# Reading a minibinder interface, replacement by replacement

The target is a bacterial phosphomevalonate dehydratase small subunit-like domain-containing protein, or possibly one domain of it: MAKKKFQGRALLPGKLEGKALVSTVPFNTSNSYIKNMFGGETETAPCTDAANKDLYQKDLKGAIICTTQTVGSTLGGCVLMGMSDIGVGPQAMLFAWPIDSVSSAGLFMNDIWYDRRIITVDKLGDEFLESVKSGDPIAIYEDGTVEVG

The starting design is a three-helix minibinder of 69 residues: SIEEEINPERFREKAEEFHRNGLDLNGIIKAIEKDAEVLKKYFKSPRAKRMVAQREVTIELIREFIKEN

Modelled complex:
């Protein structure tokens, strides 16, 4: 199957190749990082969100996370910034839908304060998320182009 | 100091990038304010205090950017 290309909005541009880690439901940041936030885990980021059947127990450290959007932000609108600070954050966040303000704030502050950019592309569309599966080769380009396959 | 850890030119460049992309900078301020209030209320560690200070500086800088643009 030929590679598929999707065009998104490059909010925090970057170039990266890797394997996709896909959540077909909204990614709950607060529920996903409980071992890291409250359990003392600093070497890995096993997903603690048991309601997320796609990601539960998978290691989120350094992942290229593909999802609809984030939710669960009351305690940690900037949970992703906190995970970057301790070294277990994702390398990229690829959103099918427009990013919300909570995720924007955390990704923005991480980029400003820690100089460890989490490449961020949104508005990739539902077809992107329908096409990508966990483990698929994925390439991100600085103009917001994302290739799957 | 926390303020010395941020490069004003780098901040301005990133704020302009986000603004050009149409992100809701006022919404970002509100998200950061809410998060900072939770941190202040429930977490007293030196790490938590540093996180609060970072947020307060970021809010101030975004507000100045909005006033200028």
């Amino acid at each position: 199957m030929a590679k598929k290309k999707f065009q998104g909005r490059a909010l925090l541009p970057g170039k990266l190749e890797g394997k996709a880690l896909v959540s077909t439901v909204p990614f709950n940041t607060s529920n996903s990082y409980i071992k890291n936030m409250f359990g003392g885990e600093t070497e890995t980021a096993p997903c603690t969100d048991a309601a997320n059947k796609d990601l539960y127990q998978k290691d989120l450290k350094g992942a290229i996370i593909c999802t609809t959007q984030t939710v669960g932000s009351t305690l940690g609108g900037c949970v992703l910034m906190g995970m970057s600070d301790i070294g277990v954050g994702p390398q990229a966040m690829l959103f099918a839908w427009p990013i919300d303000s909570v995720s924007s704030a955390g990704l923005f502050m991480n980029d400003i304060w820690y100089d460890r950019r989490i490449i961020t592309v949104d508005k990739l569309g539902d077809e992107f998320l329908e096409s990508v599966k966990s483990g698929d080769p994925i390439a991100i380009y600085e103009d917001g182009t994302v290739e799957v396959g | 100091s926390i303020e010395e850890e941020i490069n004003p030119e780098r901040f301005r460049e990133k704020a302009e990038e986000f603004h050009r992309n149409g992100l809701d900078l006022n919404g970002i301020i509100k998200a950061i304010e809410k998060d900072a209030e939770v941190l202040k209320k429930y977490f007293k560690s030196p790490r938590a205090k540093r996180m609060v200070a970072q947020r307060e500086v970021t809010i101030e800088l975004i507000r100045e950017f909005i006033k200028e643009n």

The site centers on a helical stretch of the target bearing the nonpolar A105, F108, M109, I112 and W113. Beside it lie the target's charged D111, D115 and R117, its strand from R9 to L12, and a patch around its L75 and C78.

All structures here are predictions, and each outcome is calculated from them rather than measured. Every step modifies the baseline, the best design so far. Residues belong to the binder unless identified as the target's.

## Step 1: F11W and Q54L

F11, in helix 1, rests against target F108 and I112, while Q54, in helix 3, meets target W113. The calculation strongly disfavors the pair. L54 still meets target W113, but W11 loses target F108, and I6 leaves target I112. The larger indole ring may fit poorly, although leucine could share the blame.

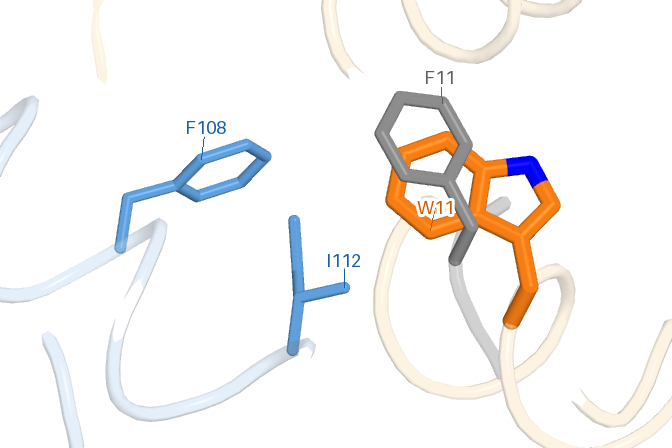
F11W beside target F108 and I112, with the old side chain gray, the new one orange and target residues blue. Throughout, dashed lines are the polar contacts of just the one model drawn; only those that persist from model to model count as bonds in the text.

## Step 2: R10H and K14Y

In helix 1, R10 forms a salt bridge with target D115, and K14 with target D111. Replacing both is predicted to destabilize the complex greatly. H10 has no lasting contact, while Y14 hydrogen-bonds to target D111 and R117. These new bonds apparently cannot make up for removing positive charges beside acidic partners.

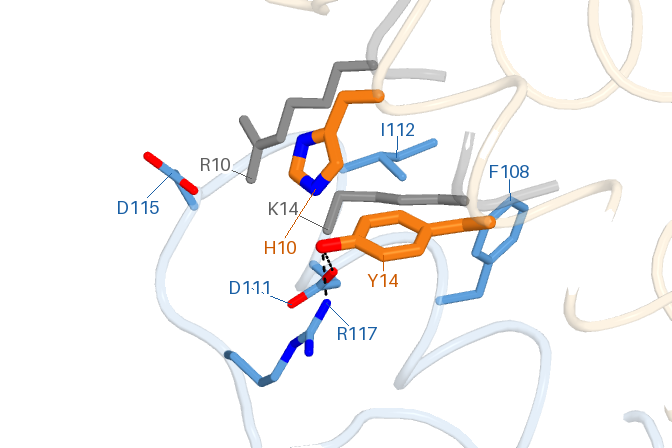
K14Y and R10H near target F108, D111, I112, D115 and R117.

## Step 3: I6L, R50M and Q54F

I6, in the opening loop, touches target I112 and W113. In helix 3, R50 has no regular partner and Q54 meets target W113. Together the replacements are expected to hurt badly. L6 loses target I112, M50 stays unengaged, and F54 only grazes target M109 and W113. Added hydrophobicity probably achieves little when the shapes do not match.

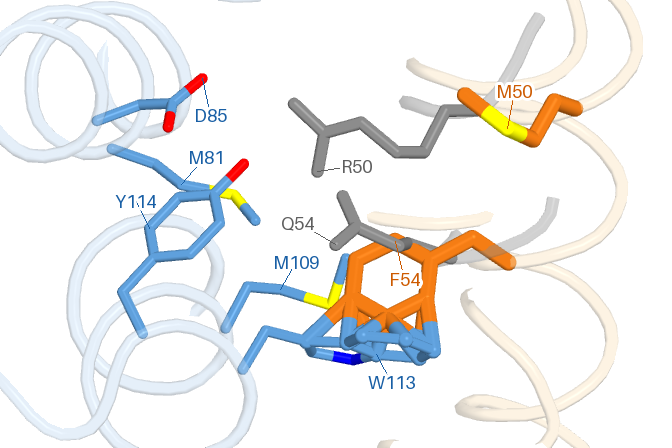
Q54F and R50M with target M81, D85, M109, W113 and Y114.

## Step 4: I32K and V38M

In helix 2, I32 lies against target A105 and M109, and V38 against target L75. This variant is disfavored by the calculation. K32 keeps the same neighbors, whereas M38 merely brushes target T74. Placing a charge on a nonpolar surface is one likely cost, and losing valine's contact is another.

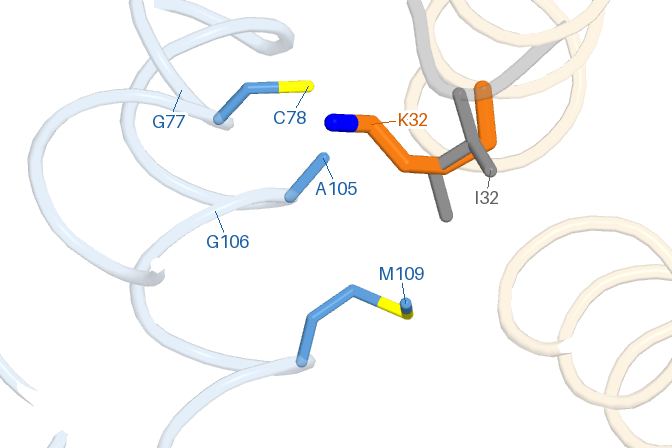
I32K among target C78, A105 and M109.

## Step 5: R10V, K14Y and A15G

Along helix 1, R10 and K14 pair with target D115 and D111, and A15 skims target F108. A large destabilization is predicted. V10 and G15 make no steady contact, and the salt bridges disappear, though Y14 hydrogen-bonds to target D111. Lost charge pairing may be compounded by glycine, whose flexibility tends to weaken helices.

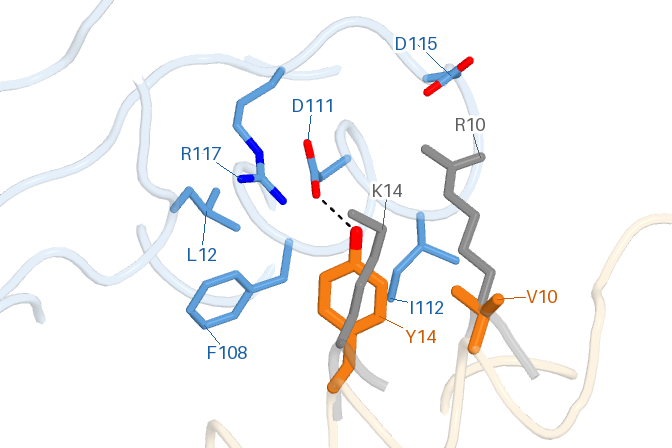
K14Y and R10V near target D111, I112 and D115.

## Step 6: A15V and D24T

A15 lightly touches target F108, as D24, in the loop after helix 1, does target S101. The calculation is essentially indifferent, so the starting design remains the baseline. V15 settles against target F108, but F11 loses that contact, and T24 is unengaged. Gains and losses across the interface seem to cancel.

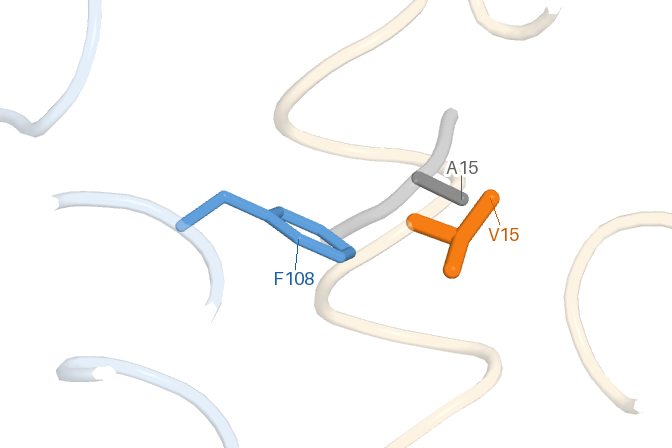
A15V next to target F108.

## Step 7: N21E and Q54M

N21, late in helix 1, hydrogen-bonds to the backbone of target A10 and touches target L11. Q54 lies against target W113. The pair is predicted to stabilize the complex, and both replacements enter the baseline.

E21 keeps target L11 and now lies along target R9, making a backbone hydrogen bond to it. M54 reaches target Y114 as well as W113. Glutamate plausibly suits the neighboring arginine, and flexible methionine the aromatic rings, but their contributions cannot be separated. In this model R10 also shifts its salt bridge to target D111.

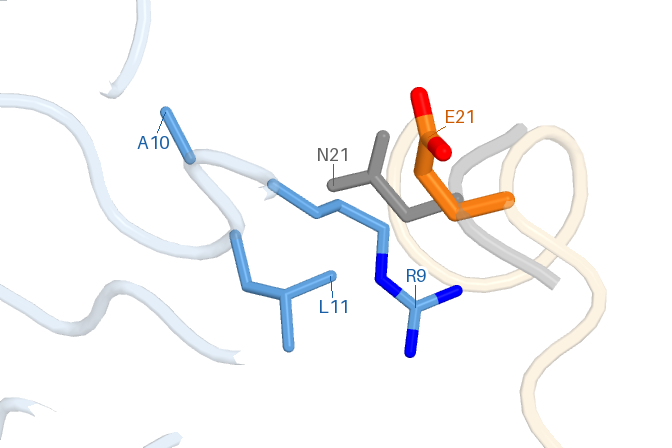
N21E alongside target R9, A10 and L11.

## Step 8: R10A and D24H

R10 now engages both the side chain and backbone of target D111, while D24 grazes target S101. These replacements are expected to hurt. Alanine holds no partner, and H24 remains peripheral. K14 takes over the salt bridge to target D111, which seems insufficient to replace everything arginine provides.

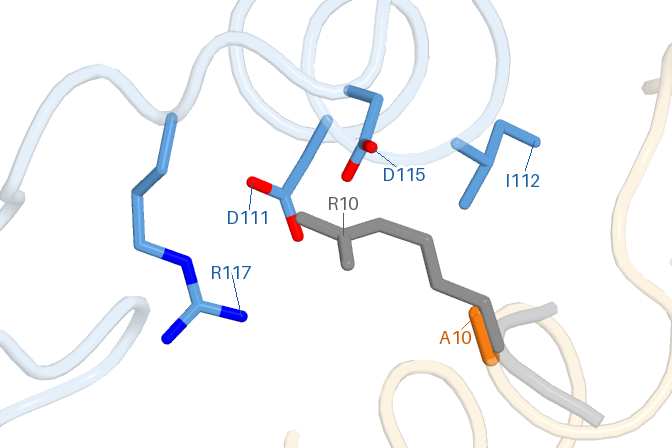
R10A with target D111, I112, D115 and R117.

## Step 9: L23K and A31S

Loop residue L23 touches target L11, and A31, in helix 2, touches target V102. The calculation heavily disfavors the result. K23 hydrogen-bonds to the backbone of target A10, but E21 loses its hold on target R9. S31 shifts to target S101 and A105. Polar groups at these nonpolar contacts may disturb the surrounding fit.

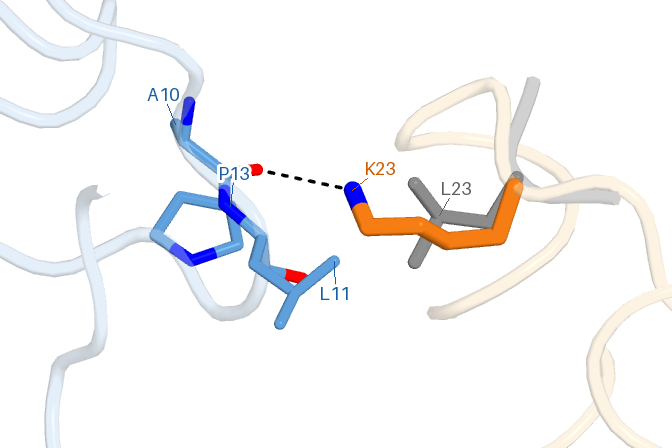
L23K near target A10, L11 and P13, with the old binder overlaid on the new pose.

## Step 10: A15L, F43L and R55I

A15 skims target F108, loop residue F43 meets target F38, and R55, in helix 3, leans on target M109. Predicted stability is about unchanged, and the baseline stays. L15 engages target F108, L43 keeps its partner, and I55 adds target C78. Losses elsewhere, including L23's contact with target L11, may offset the added packing.

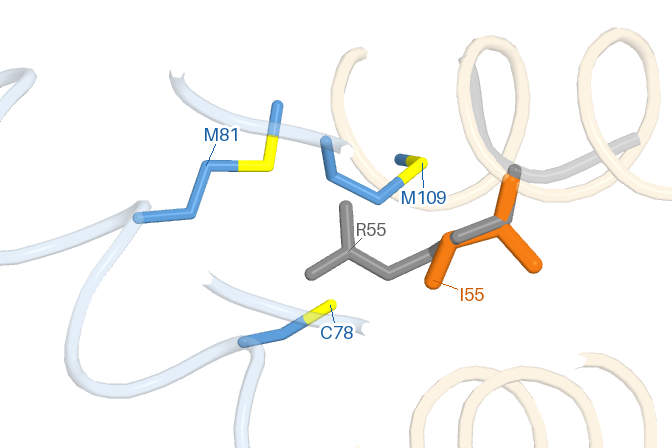
R55I beside target C78, M81 and M109.

## Step 11: R10M and D24A

R10 is bonded to target D111, and D24 sits at the edge of target S101. The combination is expected to hurt considerably. M10 finds target I112 but makes no polar bonds, and A24 has no steady partner. Methionine offers much of arginine's length, so the result suggests that the charged tip matters.

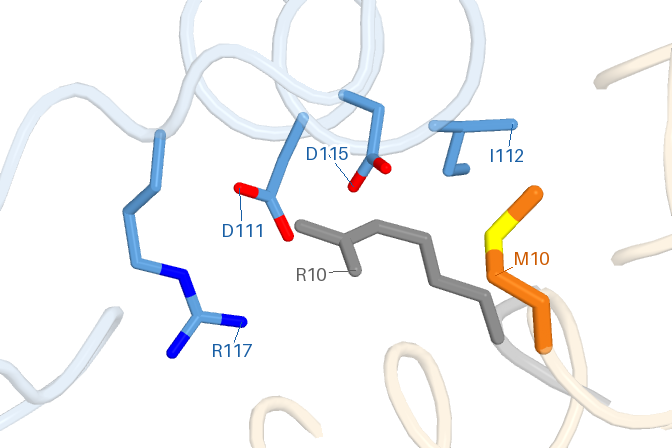
R10M among target D111, I112, D115 and R117.

## Step 12: I28S, K34Y and M54L

In helix 2, I28 spans target S101, S104 and A105, and K34 touches target T74. M54 covers target W113 and Y114. This set is predicted to destabilize the complex sharply. Y34 keeps its partner, but S28 retains only target A105, and L54 only target W113. Both shorter side chains probably leave useful surface uncovered.

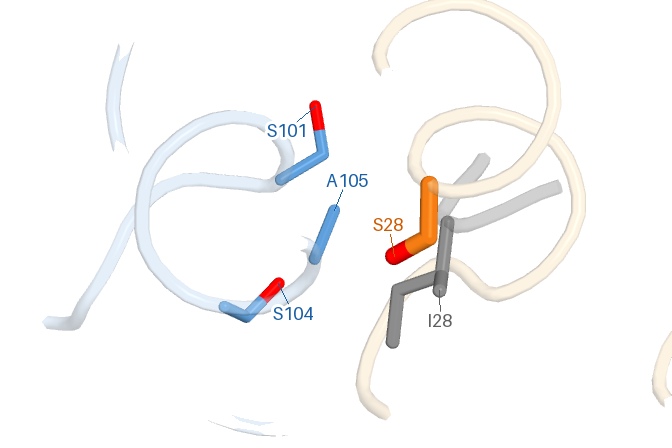
I28S facing target S101, S104 and A105.

## Step 13: F18D and D35L

F18, in helix 1, nestles among target L11, L12 and F108, while D35, in helix 2, touches target C78. The pair is strongly disfavored by the calculation. The binder can no longer be placed reliably, so its new contacts are unknown. Putting a carboxylate into a hydrophobic cluster is a plausible cause, though D35L may contribute.

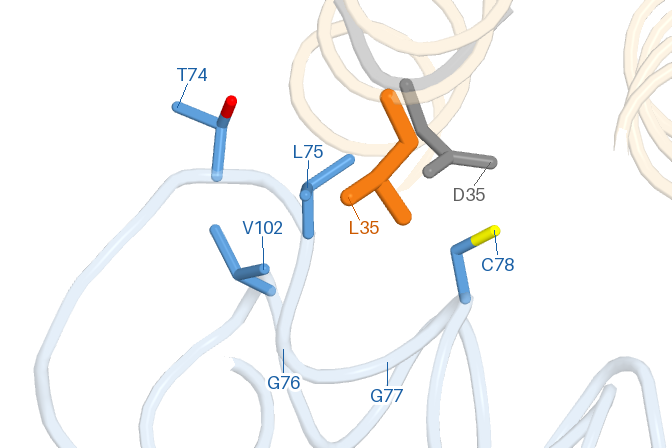
D35L near target T74, L75, C78 and V102.

## Step 14: E21K and R55P

E21 lies along target R9 and L11, and R55 against target M109. The prediction is a much less stable complex. K21 makes backbone hydrogen bonds with the target strand but loses the packing there, while P55 still touches target M109. Lysine may be repelled by target R9, and proline, lacking a backbone amide hydrogen, probably strains helix 3.

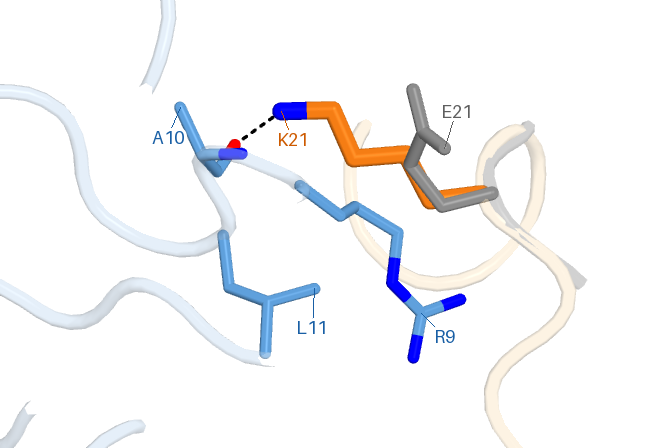
E21K alongside target R9, A10 and L11.

## Step 15: I6M, F11Y and R55N

I6 touches target I112 and W113, F11 touches target F108 and I112, and R55 touches target M109. The calculation favors this set, and all three replacements join the baseline.

Each new residue keeps its predecessor's partners, so those contacts do not explain the gain. Elsewhere, N7 forms a backbone-to-backbone hydrogen bond with target I112, L23 reaches target I99, and D35 reaches target L75, while I62 leaves target F108. The binder may be seating itself better overall, with no single replacement demonstrably responsible.

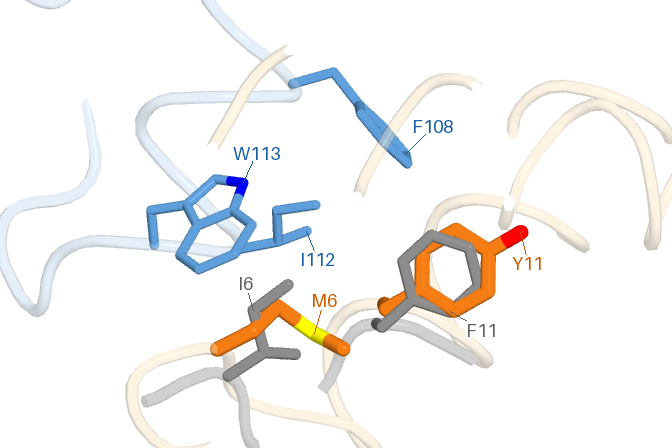
F11Y and I6M beside target F108, I112 and W113.

## Step 16: R10Y and F43M

In this baseline, R10 hydrogen-bonds to the backbone of target D111 and pairs with target D115. F43 rests on target F38 and L75. Replacing them is expected to hurt substantially. Y10 hydrogen-bonds to target D111 and R117 but cannot form a salt bridge, M43 scarcely reaches its partners, and N7's backbone bond disappears. Either position could account for the decline.

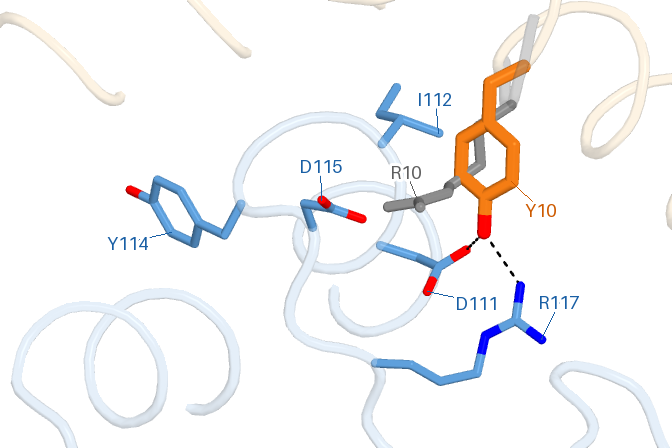
R10Y with target D111, I112, Y114, D115 and R117.

## Step 17: D24N and A31G

D24 brushes target S101, and A31's methyl group meets target V102. The calculation disfavors this pair by a wide margin. N24 stays peripheral, G31 loses the contact, and N7's backbone bond is absent. Glycine is the likelier culprit, since it both removes packing and may loosen helix 2.

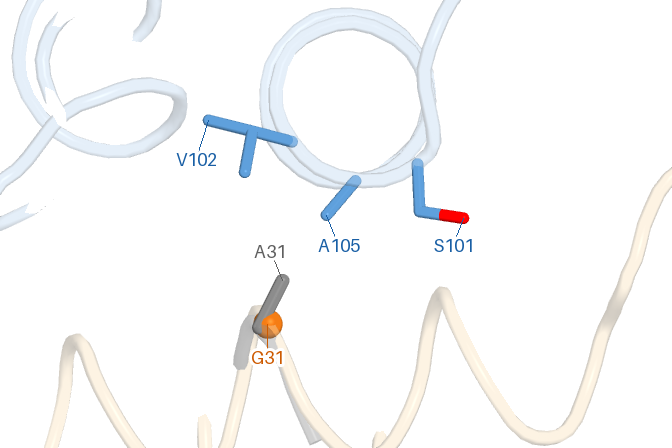
A31G facing target S101, V102 and A105.

## Step 18: E17W, N55W and T58M

E17, in helix 1, grazes target A10 and L11. In helix 3, N55 touches target M109, while T58 touches target F108 and M109 and hydrogen-bonds to target W113. The set is predicted to destabilize the complex severely.

Each new residue gains contact: W17 with target L11, W55 with target C78 and M81, and M58 with target I112. However, threonine's hydrogen bond is gone, as is K14's to the backbone of target L11. The added bulk may displace better-fitting interactions.

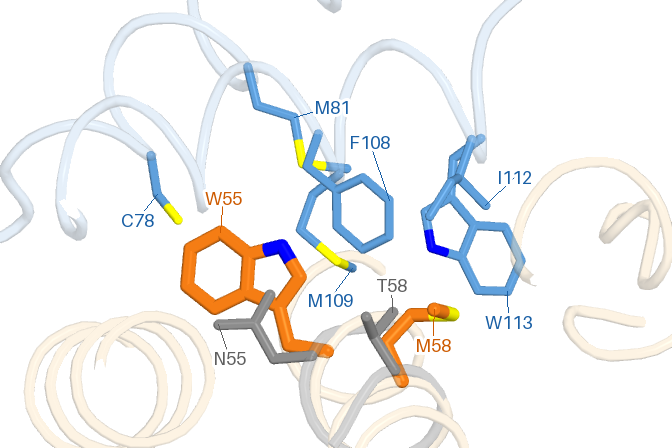
T58M and N55W among target C78, M81, F108, M109, I112 and W113.

## Step 19: E17I, D35I and V57F

E17 skims the target strand, D35 hydrogen-bonds to the backbone of target L75 and C78, and V57, in helix 3, meets target W113. These replacements are expected to hurt greatly. I17 settles on target L11 and P13, and F57 keeps its partner. I35 touches only target C78, and R10 lets go of target D111. Isoleucine cannot supply aspartate's hydrogen bonds, probably leaving target backbone groups unsatisfied.

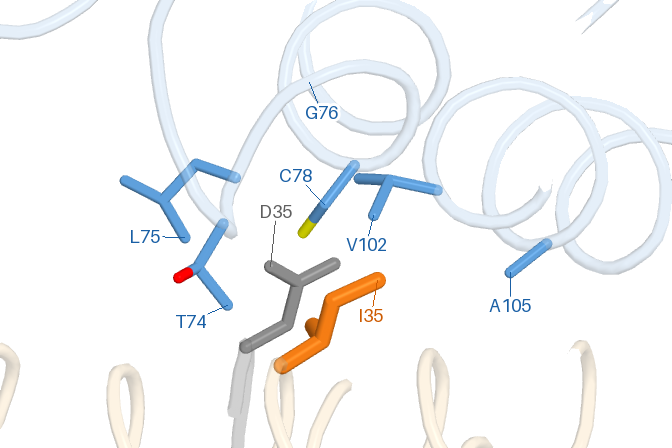
D35I near target T74, L75, G76 and C78.

## The resulting design

The best design by prediction comes from step 15 and carries I6M, F11Y, N21E, Q54M and R55N: SIEEEMNPERYREKAEEFHREGLDLNGIIKAIEKDAEVLKKYFKSPRAKRMVAMNEVTIELIREFIKEN

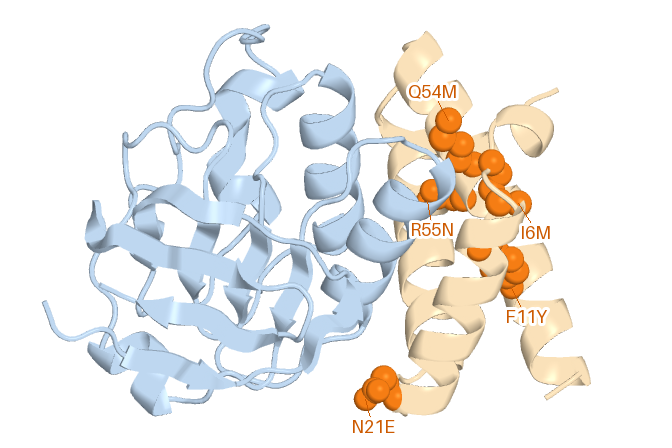
The whole final complex, with the target pale blue, the binder pale orange and side chains that differ from the start as orange spheres.

## What this target wants

Every step changes several residues, so preferences at individual positions are inferences. The predictions favor well-fitted nonpolar coverage of target F108, M109, I112 and W113, supplied by M6, Y11, F18, I32, M54, V57 and T58. Phenylalanine or tyrosine appears to suit position 11, and flexible methionine position 54. L23, I28 and A31 extend this coverage toward target L11, A105 and V102, while V38 and F43 cover target L75.

Around that core, the predictions favor specific polar partners: arginine at 10 and lysine at 14 near target D111 and D115, glutamate at 21 beside target R9, aspartate at 35 for the backbone of target L75 and C78, and threonine at 58 for target W113. Arginine at 10 has the most repeated support, since every variant lacking it is disfavored. Positions 15, 24 and 55 appear to tolerate some variety.

The calculations argue against charges at nonpolar contacts, glycine or proline within helices, shorter side chains at 28 and 54, and bulk that adds contact at the expense of an existing hydrogen bond or salt bridge.